# Swapping side chains in a minibinder against YbeY

The target is endoribonuclease YbeY from Candidatus Kaiserbacteria bacterium.

Target sequence: MKGLTIRNLTRQAVLGSLFVKASKKILPSWEVSLVFIGEVRAKRLNKELRGKTYTPNVLSYALNEKHGEIFICPKSAEKQASEFGLSLRDFMLLLFIHGLLHLKGYRHGTTMERYERKVLTQIVGT

Starting binder: MDDEELIREIREKYPGPFFLRLFIEKLERLRRSSGSSSSSSSEIYRKALDRLKKKIQKNIDDWEI

In silico complex, binder last:
Amino acid sequence: MKGLTIRNLTRQAVLGSLFVKASKKILPSWEVSLVFIGEVRAKRLNKELRGKTYTPNVLSYALNEKHGEIFICPKSAEKQASEFGLSLRDFMLLLFIHGLLHLKGYRHGTTMERYERKVLTQIVGT
Amino acid sequence: MDDEELIREIREKYPGPFFLRLFIEKLERLRRSSGSSSSSSSEIYRKALDRLKKKIQKNIDDWEI
Repeated sequence: MKGLTIRNLTRQAVLGSLFVKASKKILPSWEVSLVFIGEVRAKRLNKELRGKTYTPNVLSYALNEKHGEIFICPKSAEKQASEFGLSLRDFMLLLFIHGLLHLKGYRHGTTMERYERKVLTQIVGT
Repeated sequence: MDDEELIREIREKYPGPFFLRLFIEKLERLRRSSGSSSSSSSEIYRKALDRLKKKIQKNIDDWEI
């Protein structure tokens, strides 16, 4: 099925409708899974898949041209949200938008950063 | 090795539902081509996992460059 599947393996409350809006806007023809994970699982996943030892706030990968998975660690995101001038809710949405744009083929840079903020504003109205 | 234990381990390490689905599909494909020998089960498991991880490692990304 096309669309977004959300699993929450944490105690952090999340508003799924915002993530659905972002997924429909950026990757309407994909099947995307969004999984919220704790710090231990996030750190382990980053080590297993990237060989890195820090705890990530988001990880994303494509499995083929139409299936992607995005993981967000709310605890890690919470530590950084204020650095971006955002609430945890809005920062997690920004991280998800980042993951979606990566799946869409964007590379890190000012163009991607500008588009991330534009989409965030369109969804949450800031 | 028991398939239920294997799936439980994969789900614990890789909590994405699409990862699990593709791992199972790859595992089944490899088992069909290698026959039914139980002594090769761990090699087939490792091979399926390594191939899927390798595909993901080509494109996995985070917030940082």

All structures and outcomes here are computed predictions, and none has been checked by experiment.

## Trial 1: L52A and I60R

Binder L52, in helix 3, only grazes target L63, while I60, in the tail after that helix, rests against target L49, R50 and Y61. If we make L52A and I60R, do we lose affinity?

Result: No, predicted affinity is about the same, and the starting design remains the best design so far. R60 keeps only the contact with target R50, and binder Y14 and Q57 lose contacts with target L49. Binder I65 newly reaches target F84, which may partly compensate.

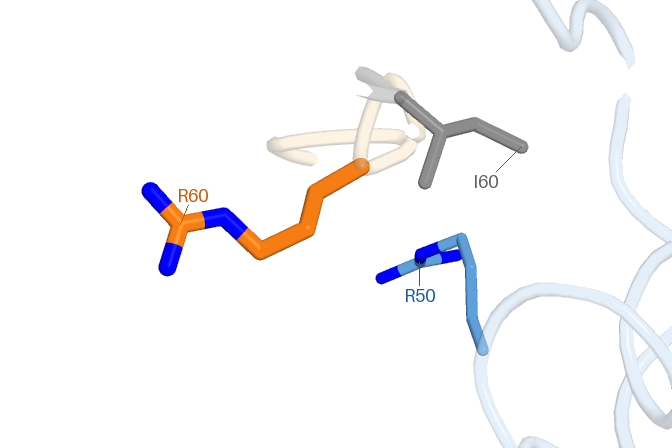
I60R beside target R50, with the old binder laid onto the new pose; the old side chain is gray, the new one orange and target residues blue. Throughout, dashed lines are the polar contacts of just the one model drawn; the discussion ignores those that don't recur across predictions.

## Trial 2: I56W and D62E

Binder I56, in helix 3, nestles among target L49, Y61 and L63. Tail residue D62 forms a salt bridge with target R50 and hydrogen bonds with Y54 and H98. What consequence do I56W and D62E have for binding?

Result: Predicted binding becomes far weaker, and both swaps are dropped. The binder can no longer be placed reliably. Tryptophan may be too bulky, or the longer glutamate may misplace its charge; this trial cannot separate them.

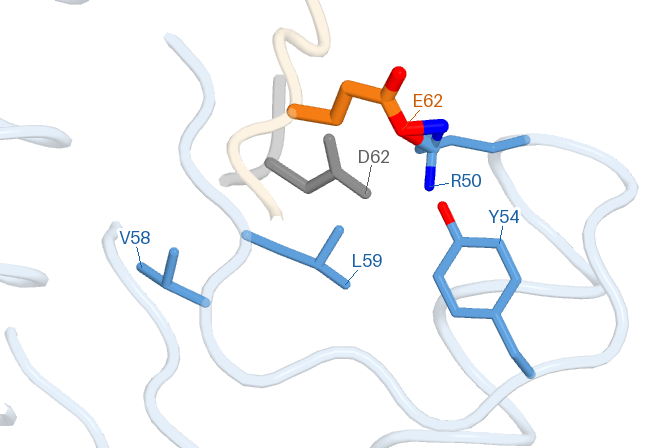
D62E with target R50, Y54, V58 and L59.

## Trial 3: N59H

Binder N59, at the end of helix 3, touches target Y61 and A62 and hydrogen-bonds to the A62 backbone. Its own backbone bonds to target H102. Would N59H be expected to raise or lower binding?

Result: Lower it sharply, most likely, so N59 stays. No dependable bound arrangement emerges. A histidine ring probably cannot reproduce the small amide's close fit against the target backbone.

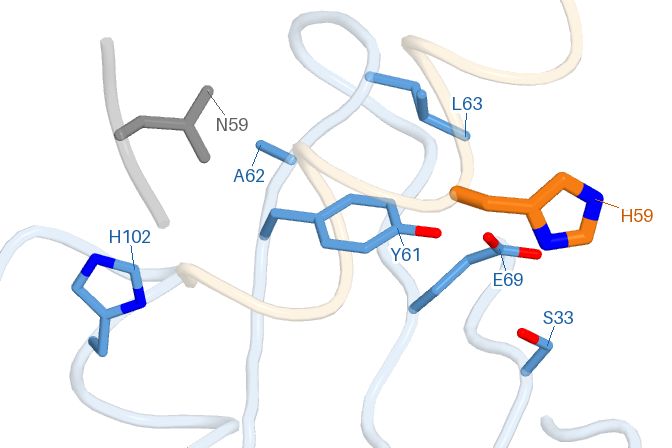
N59H laid onto the earlier pose, with target S33, Y61, A62, L63, E69 and H102.

## Trial 4: I60R

Binder I60 lies against target L49, R50 and Y61. How does I60R rate on its own, with L52 retained?

Result: Very harmful to predicted binding, and it is discarded. R60 leaves those partners and ends up near target R107, plausibly trading hydrophobic packing for repulsion between positive charges. Comparison with trial 1 suggests that L52A helps the binder tolerate this arginine, though the contacts do not show how.

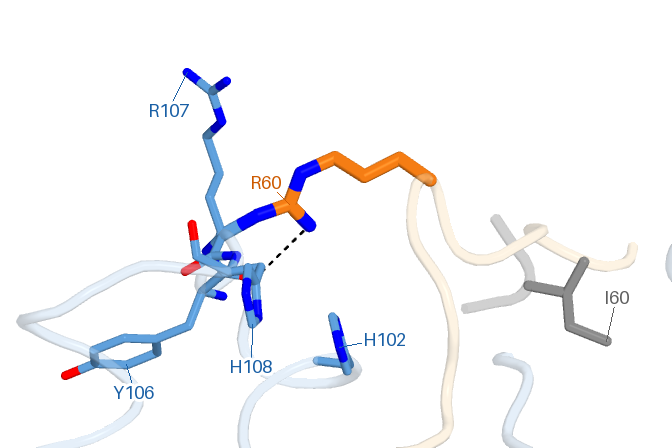
I60R with target H102, Y106, R107 and H108, the old binder laid onto the new pose.

## Trial 5: I56V

Binder I56 meets the hydrophobic patch of target L49, Y61 and L63. If we make I56V, do we lose affinity?

Result: No, we are predicted to gain it, and this becomes the best design so far. V56 keeps target L49 and Y61 but lets go of L63. Valine is also branched and nonpolar but has one carbon fewer, so it may seat the helix more comfortably in a tight space.

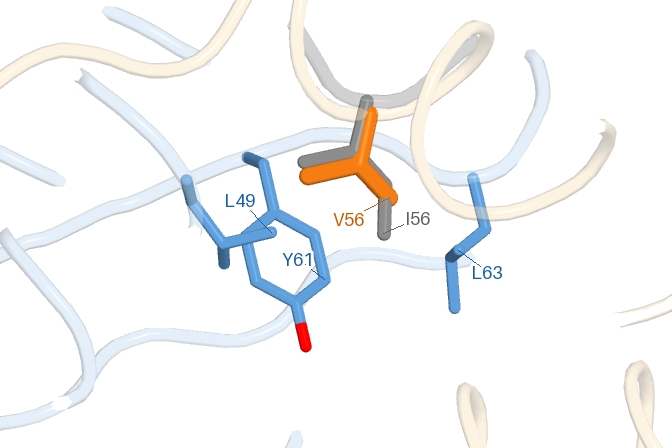
I56V with target L49, Y61 and L63.

## Trial 6: I65Q

I65, the binder's C-terminal residue, leans on target H108. What does I65Q do to binding?

Result: Modelled binding becomes far weaker, and the swap is not adopted. Q65 still touches target H108, but farther away binder E12 loses its salt bridge to target R41, and binder P15 and F18 lose some packing. The local contacts do not explain so large a drop.

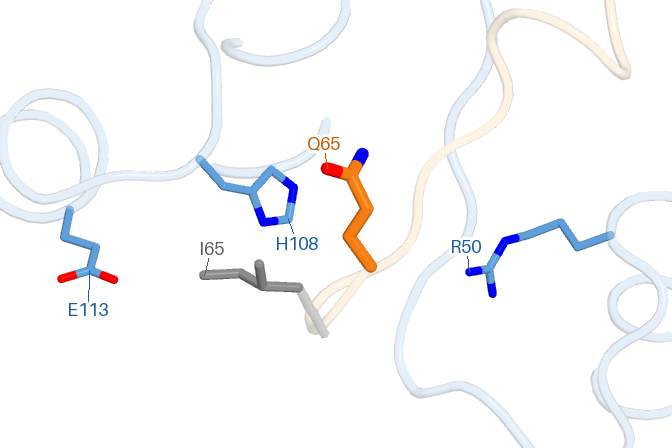
I65Q with target R50, H108 and E113.

## Trial 7: I60L

Binder I60 still sits against target L49, R50 and Y61. Relative to the best design so far, would I60L be expected to raise or lower binding?

Result: Lower it, most likely, so I60 stays. L60 has the same partners, but neighbouring N59 loses its packing with target Y61 and its hydrogen bonds to A62 and H102. Moving the side chain's branch point may nudge the helix end out of place, outweighing packing gained elsewhere.

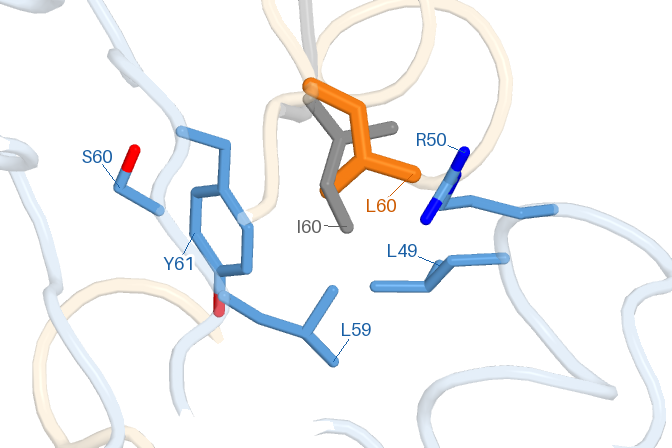
I60L with target L49, R50, L59, S60 and Y61.

## Trial 8: K55R

Binder K55, in helix 3, lies along target L63 and hydrogen-bonds to its backbone. How does K55R rate as a modification?

Result: Neutral for predicted binding, so K55 is retained. R55 makes the same contacts, suggesting that either long, positive side chain can serve. Binder E64 also gains a hydrogen bond to target H108, without evident benefit.

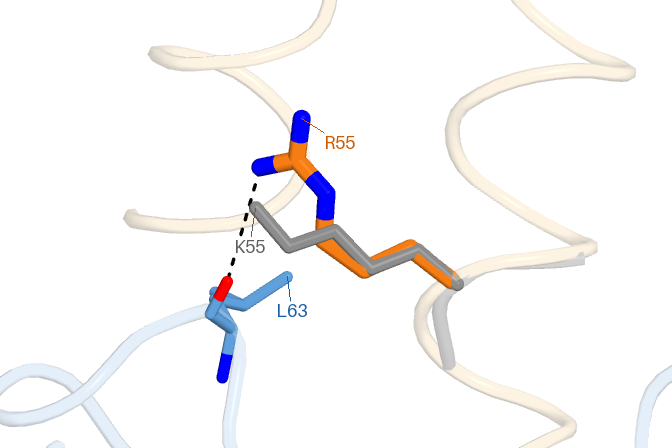
K55R beside target L63.

## Trial 9: R21Y and E64L

Binder R21, in helix 2, hydrogen-bonds to target H67, while tail residue E64 only brushes target Y54 and H108. If we make R21Y and E64L, do we lose affinity?

Result: Yes, predicted affinity falls steeply, and neither swap is kept. The binder's position becomes uncertain. Both swaps replace a charge with a more hydrophobic group, which may suit these sites poorly, but neither can be blamed alone.

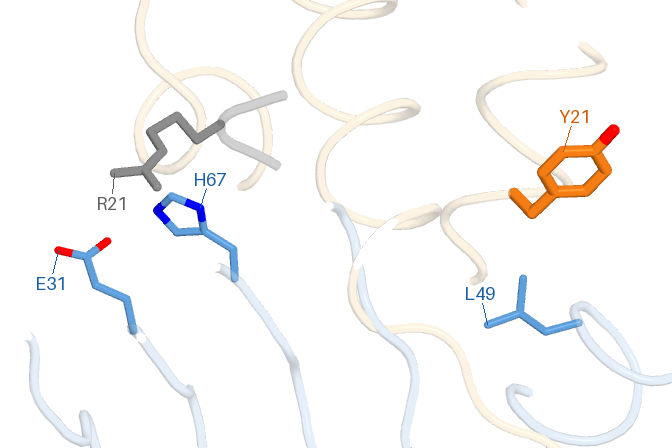
R21Y laid onto the earlier pose, with target E31, L49 and H67.

## Trial 10: D61N

In the binder's tail, D61 pairs backbone to backbone with target S60, touches H102 and H108, and hydrogen-bonds to H108. What consequence does D61N have for binding?

Result: Essentially none is predicted, and D61 stays. N61 keeps target S60 and H102 but loses H108, and binder N59 loses its bond to target H102. The backbone pairing and the side chain's size may matter more here than its charge.

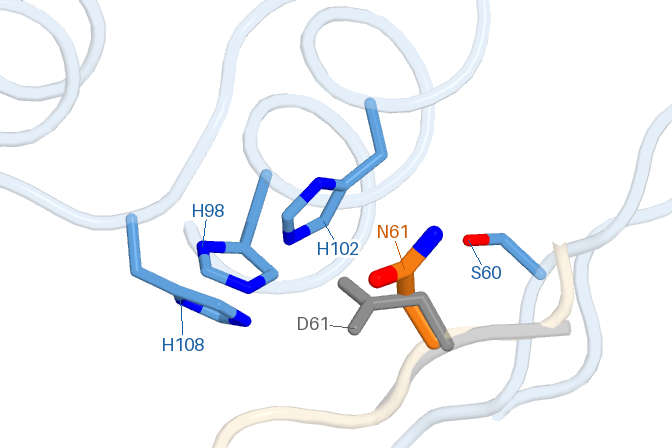
D61N with target S60, H98, H102 and H108.

## Trial 11: V56R and I65N

Binder V56 fits against target L49 and Y61, and binder I65 against target H108. Would V56R with I65N be expected to raise or lower binding?

Result: Lower it greatly, most likely, and the pair is set aside. The modelling finds no convincing complex. A long, charged arginine probably suits the hydrophobic patch badly, although I65N could also contribute.

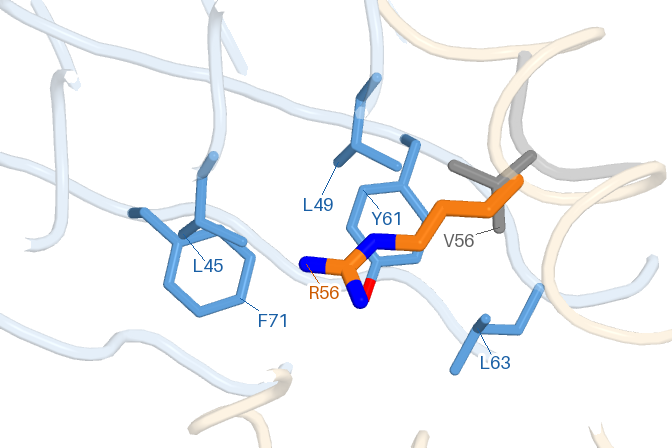
V56R with target L45, L49, Y61, L63 and F71.

## Trial 12: K53P

Binder K53, within helix 3, forms a salt bridge with target E48. How does K53P rate?

Result: Very harmful to predicted binding, so K53 remains. There is no trustworthy bound structure to inspect. Proline removes the positive charge and lacks the backbone NH that a helix needs, so it likely costs both the salt bridge and the local shape.

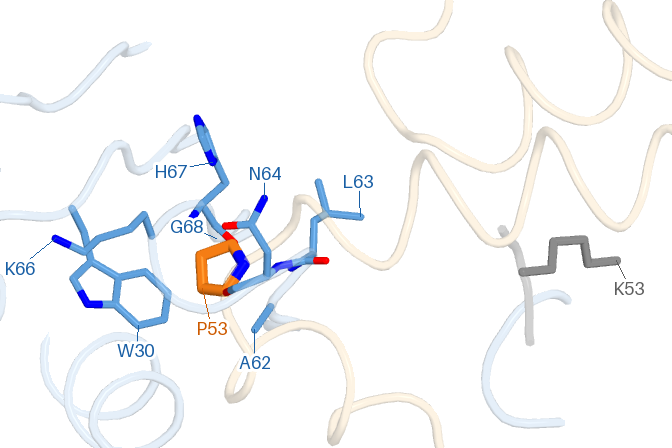
K53P laid onto the earlier pose, with target W30, A62, L63, N64, K66, H67 and G68.

## Trial 13: E64F

Binder E64 makes only glancing contact with target Y54 and H108. If we make E64F, do we lose affinity?

Result: Yes, computed affinity falls a long way, and E64 stays. F64 settles against target Y54, while adjacent binder W63 loses contact with target N57. The new ring may pull the tail out of position. A preference for a polar residue here would also fit trial 9.

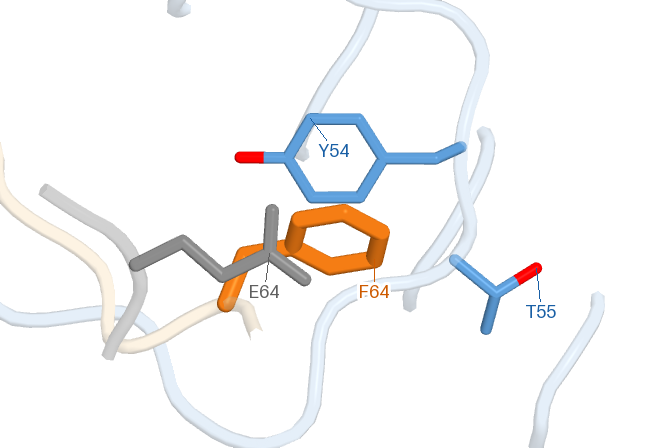
E64F with target Y54 and T55.

## Trial 14: E12R and F19L

Binder E12, in helix 1, holds target R41 through a salt bridge and a backbone hydrogen bond. The backbone of binder F19, in helix 2, bonds to target E69. What do E12R and F19L do to binding?

Result: Predicted binding becomes much weaker, and both are dropped. The binder finds no clear seat on the target. R12 may repel target R41, or losing the F19 ring may unsettle helix 2; the effects are not isolated.

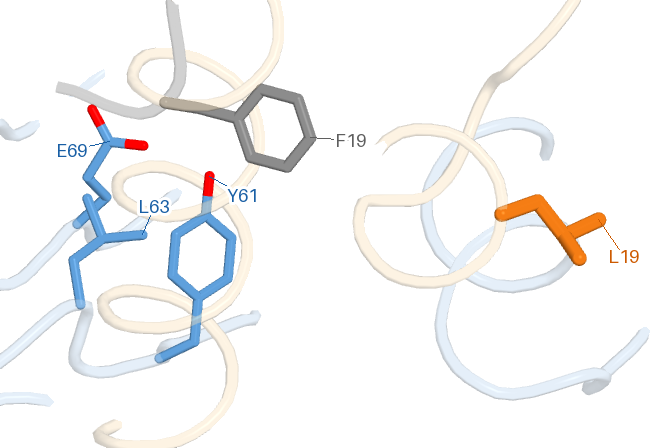
F19L laid onto the earlier pose, with target Y61, L63 and E69.

## Trial 15: P15L

Binder P15, in the loop between helices 1 and 2, touches target R41, L45 and F71. Would P15L be expected to raise or lower binding?

Result: Lower it, most likely, so P15 is kept. L15 retains target R41 and F71 and adds a backbone hydrogen bond to R7, but loses L45. Binder E12 also loses its salt bridge to target R41. Proline's rigidity may help hold this loop in shape.

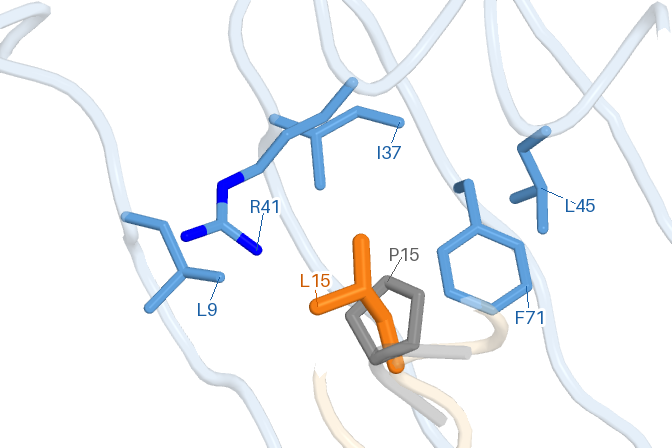
P15L with target L9, I37, R41, L45 and F71.

## Trial 16: F18L and L22Q

In helix 2, binder F18 spreads over target E31, V32, S33, L63, H67 and E69, and binder L22 touches target L63. How do F18L and L22Q rate together?

Result: Beneficial to predicted binding, and both join V56 in the best design so far. L18 gives up target V32 and S33 but keeps the rest, including a backbone hydrogen bond to E69. Q22 still touches target L63. Elsewhere, binder I65 gains target F84 and binder W63 loses target N57. A smaller residue at 18 or a polar one at 22 may better match this partly polar surface, but neither is tested alone.

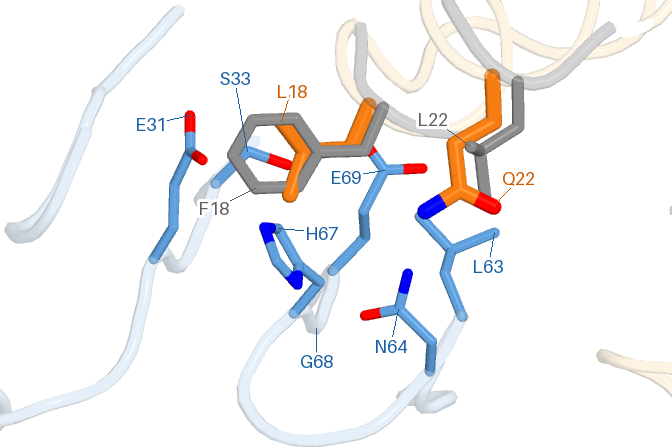
F18L and L22Q with target E31, S33, L63, N64, H67, G68 and E69.

## Trial 17: K13R and I65Q

Binder K13, in helix 1, scarcely reaches target L45, and binder I65 now rests on target F84. If we make K13R and I65Q, do we lose affinity?

Result: No, a gain is predicted, and both swaps are carried forward. R13 forms a salt bridge with target E48, Q65 touches target H108, and binder W63 picks up target N57 and F91. The new charge pair and fuller tryptophan packing could both help. I65Q alone does badly in trial 6, but helix 2 also differs now, so the gain cannot be assigned to K13R alone.

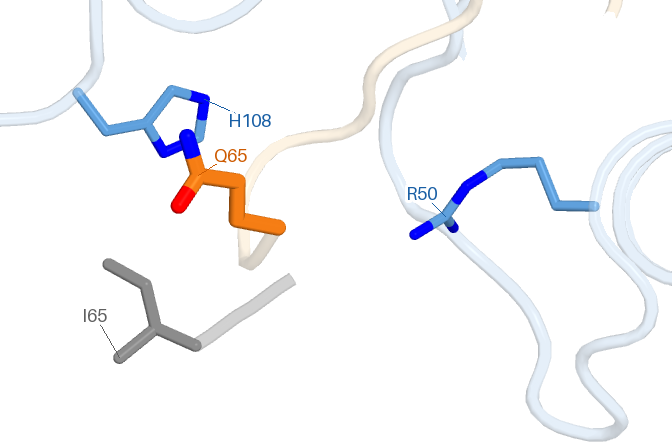
I65Q with target R50 and H108, the old binder laid onto the new pose.

## Trial 18: R51Q and W63N

Binder R51, in helix 3, has no lasting contact with the target, whereas tail residue W63 sits among target N57, F84, F91, L94, L95 and H98. What consequence do R51Q and W63N have for binding?

Result: Modelled binding becomes far weaker, and neither swap is adopted. How the binder would dock is left unresolved. A small, polar asparagine probably cannot fill the tryptophan's largely hydrophobic pocket, though an effect of R51Q is not excluded.

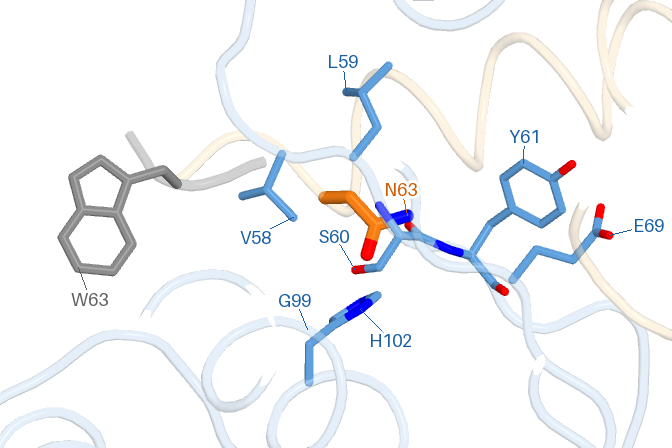
W63N laid onto the earlier pose, with target V58, L59, S60, Y61, E69, G99 and H102.

## What does this target want from a binder?

The best design overall comes from trial 17. It carries K13R, F18L, L22Q, I56V and I65Q, and is predicted to bind far better than the start, with a confidently modelled interface.

Final binder: MDDEELIREIRERYPGPLFLRQFIEKLERLRRSSGSSSSSSSEIYRKALDRLKKKVQKNIDDWEQ

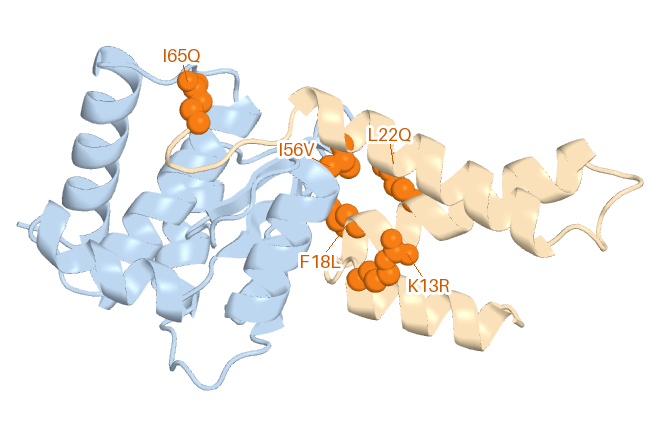
The whole final complex, with the target pale blue, the binder pale orange and side chains that differ from the start as orange spheres.

The predictions favor compact, branched hydrophobic residues against target L49 and Y61: valine at binder position 56 and isoleucine at 60, where even leucine does worse. They also favor a small amide at 59 for bonding to the target backbone. In the tail, binder W63 fills a hydrophobic pocket and D62 pairs with target R50; both seem worth keeping, though each is changed only alongside another swap. Position 61 accepts aspartate or asparagine, and 55 lysine or arginine.

Elsewhere, the favored design matches charges, setting binder E12 against target R41, binder R13 and K53 against target E48, and binder R21 against target E31. It keeps proline at 15 and combines leucine at 18 with glutamine at 22.

The predictions argue against proline at 53, histidine at 59 and phenylalanine at 64, and less directly against bulky or charged residues at 56. Arginine at 60 and glutamine at 65 fare very differently depending on the accompanying swaps, so each needs judging in the sequence that will carry it.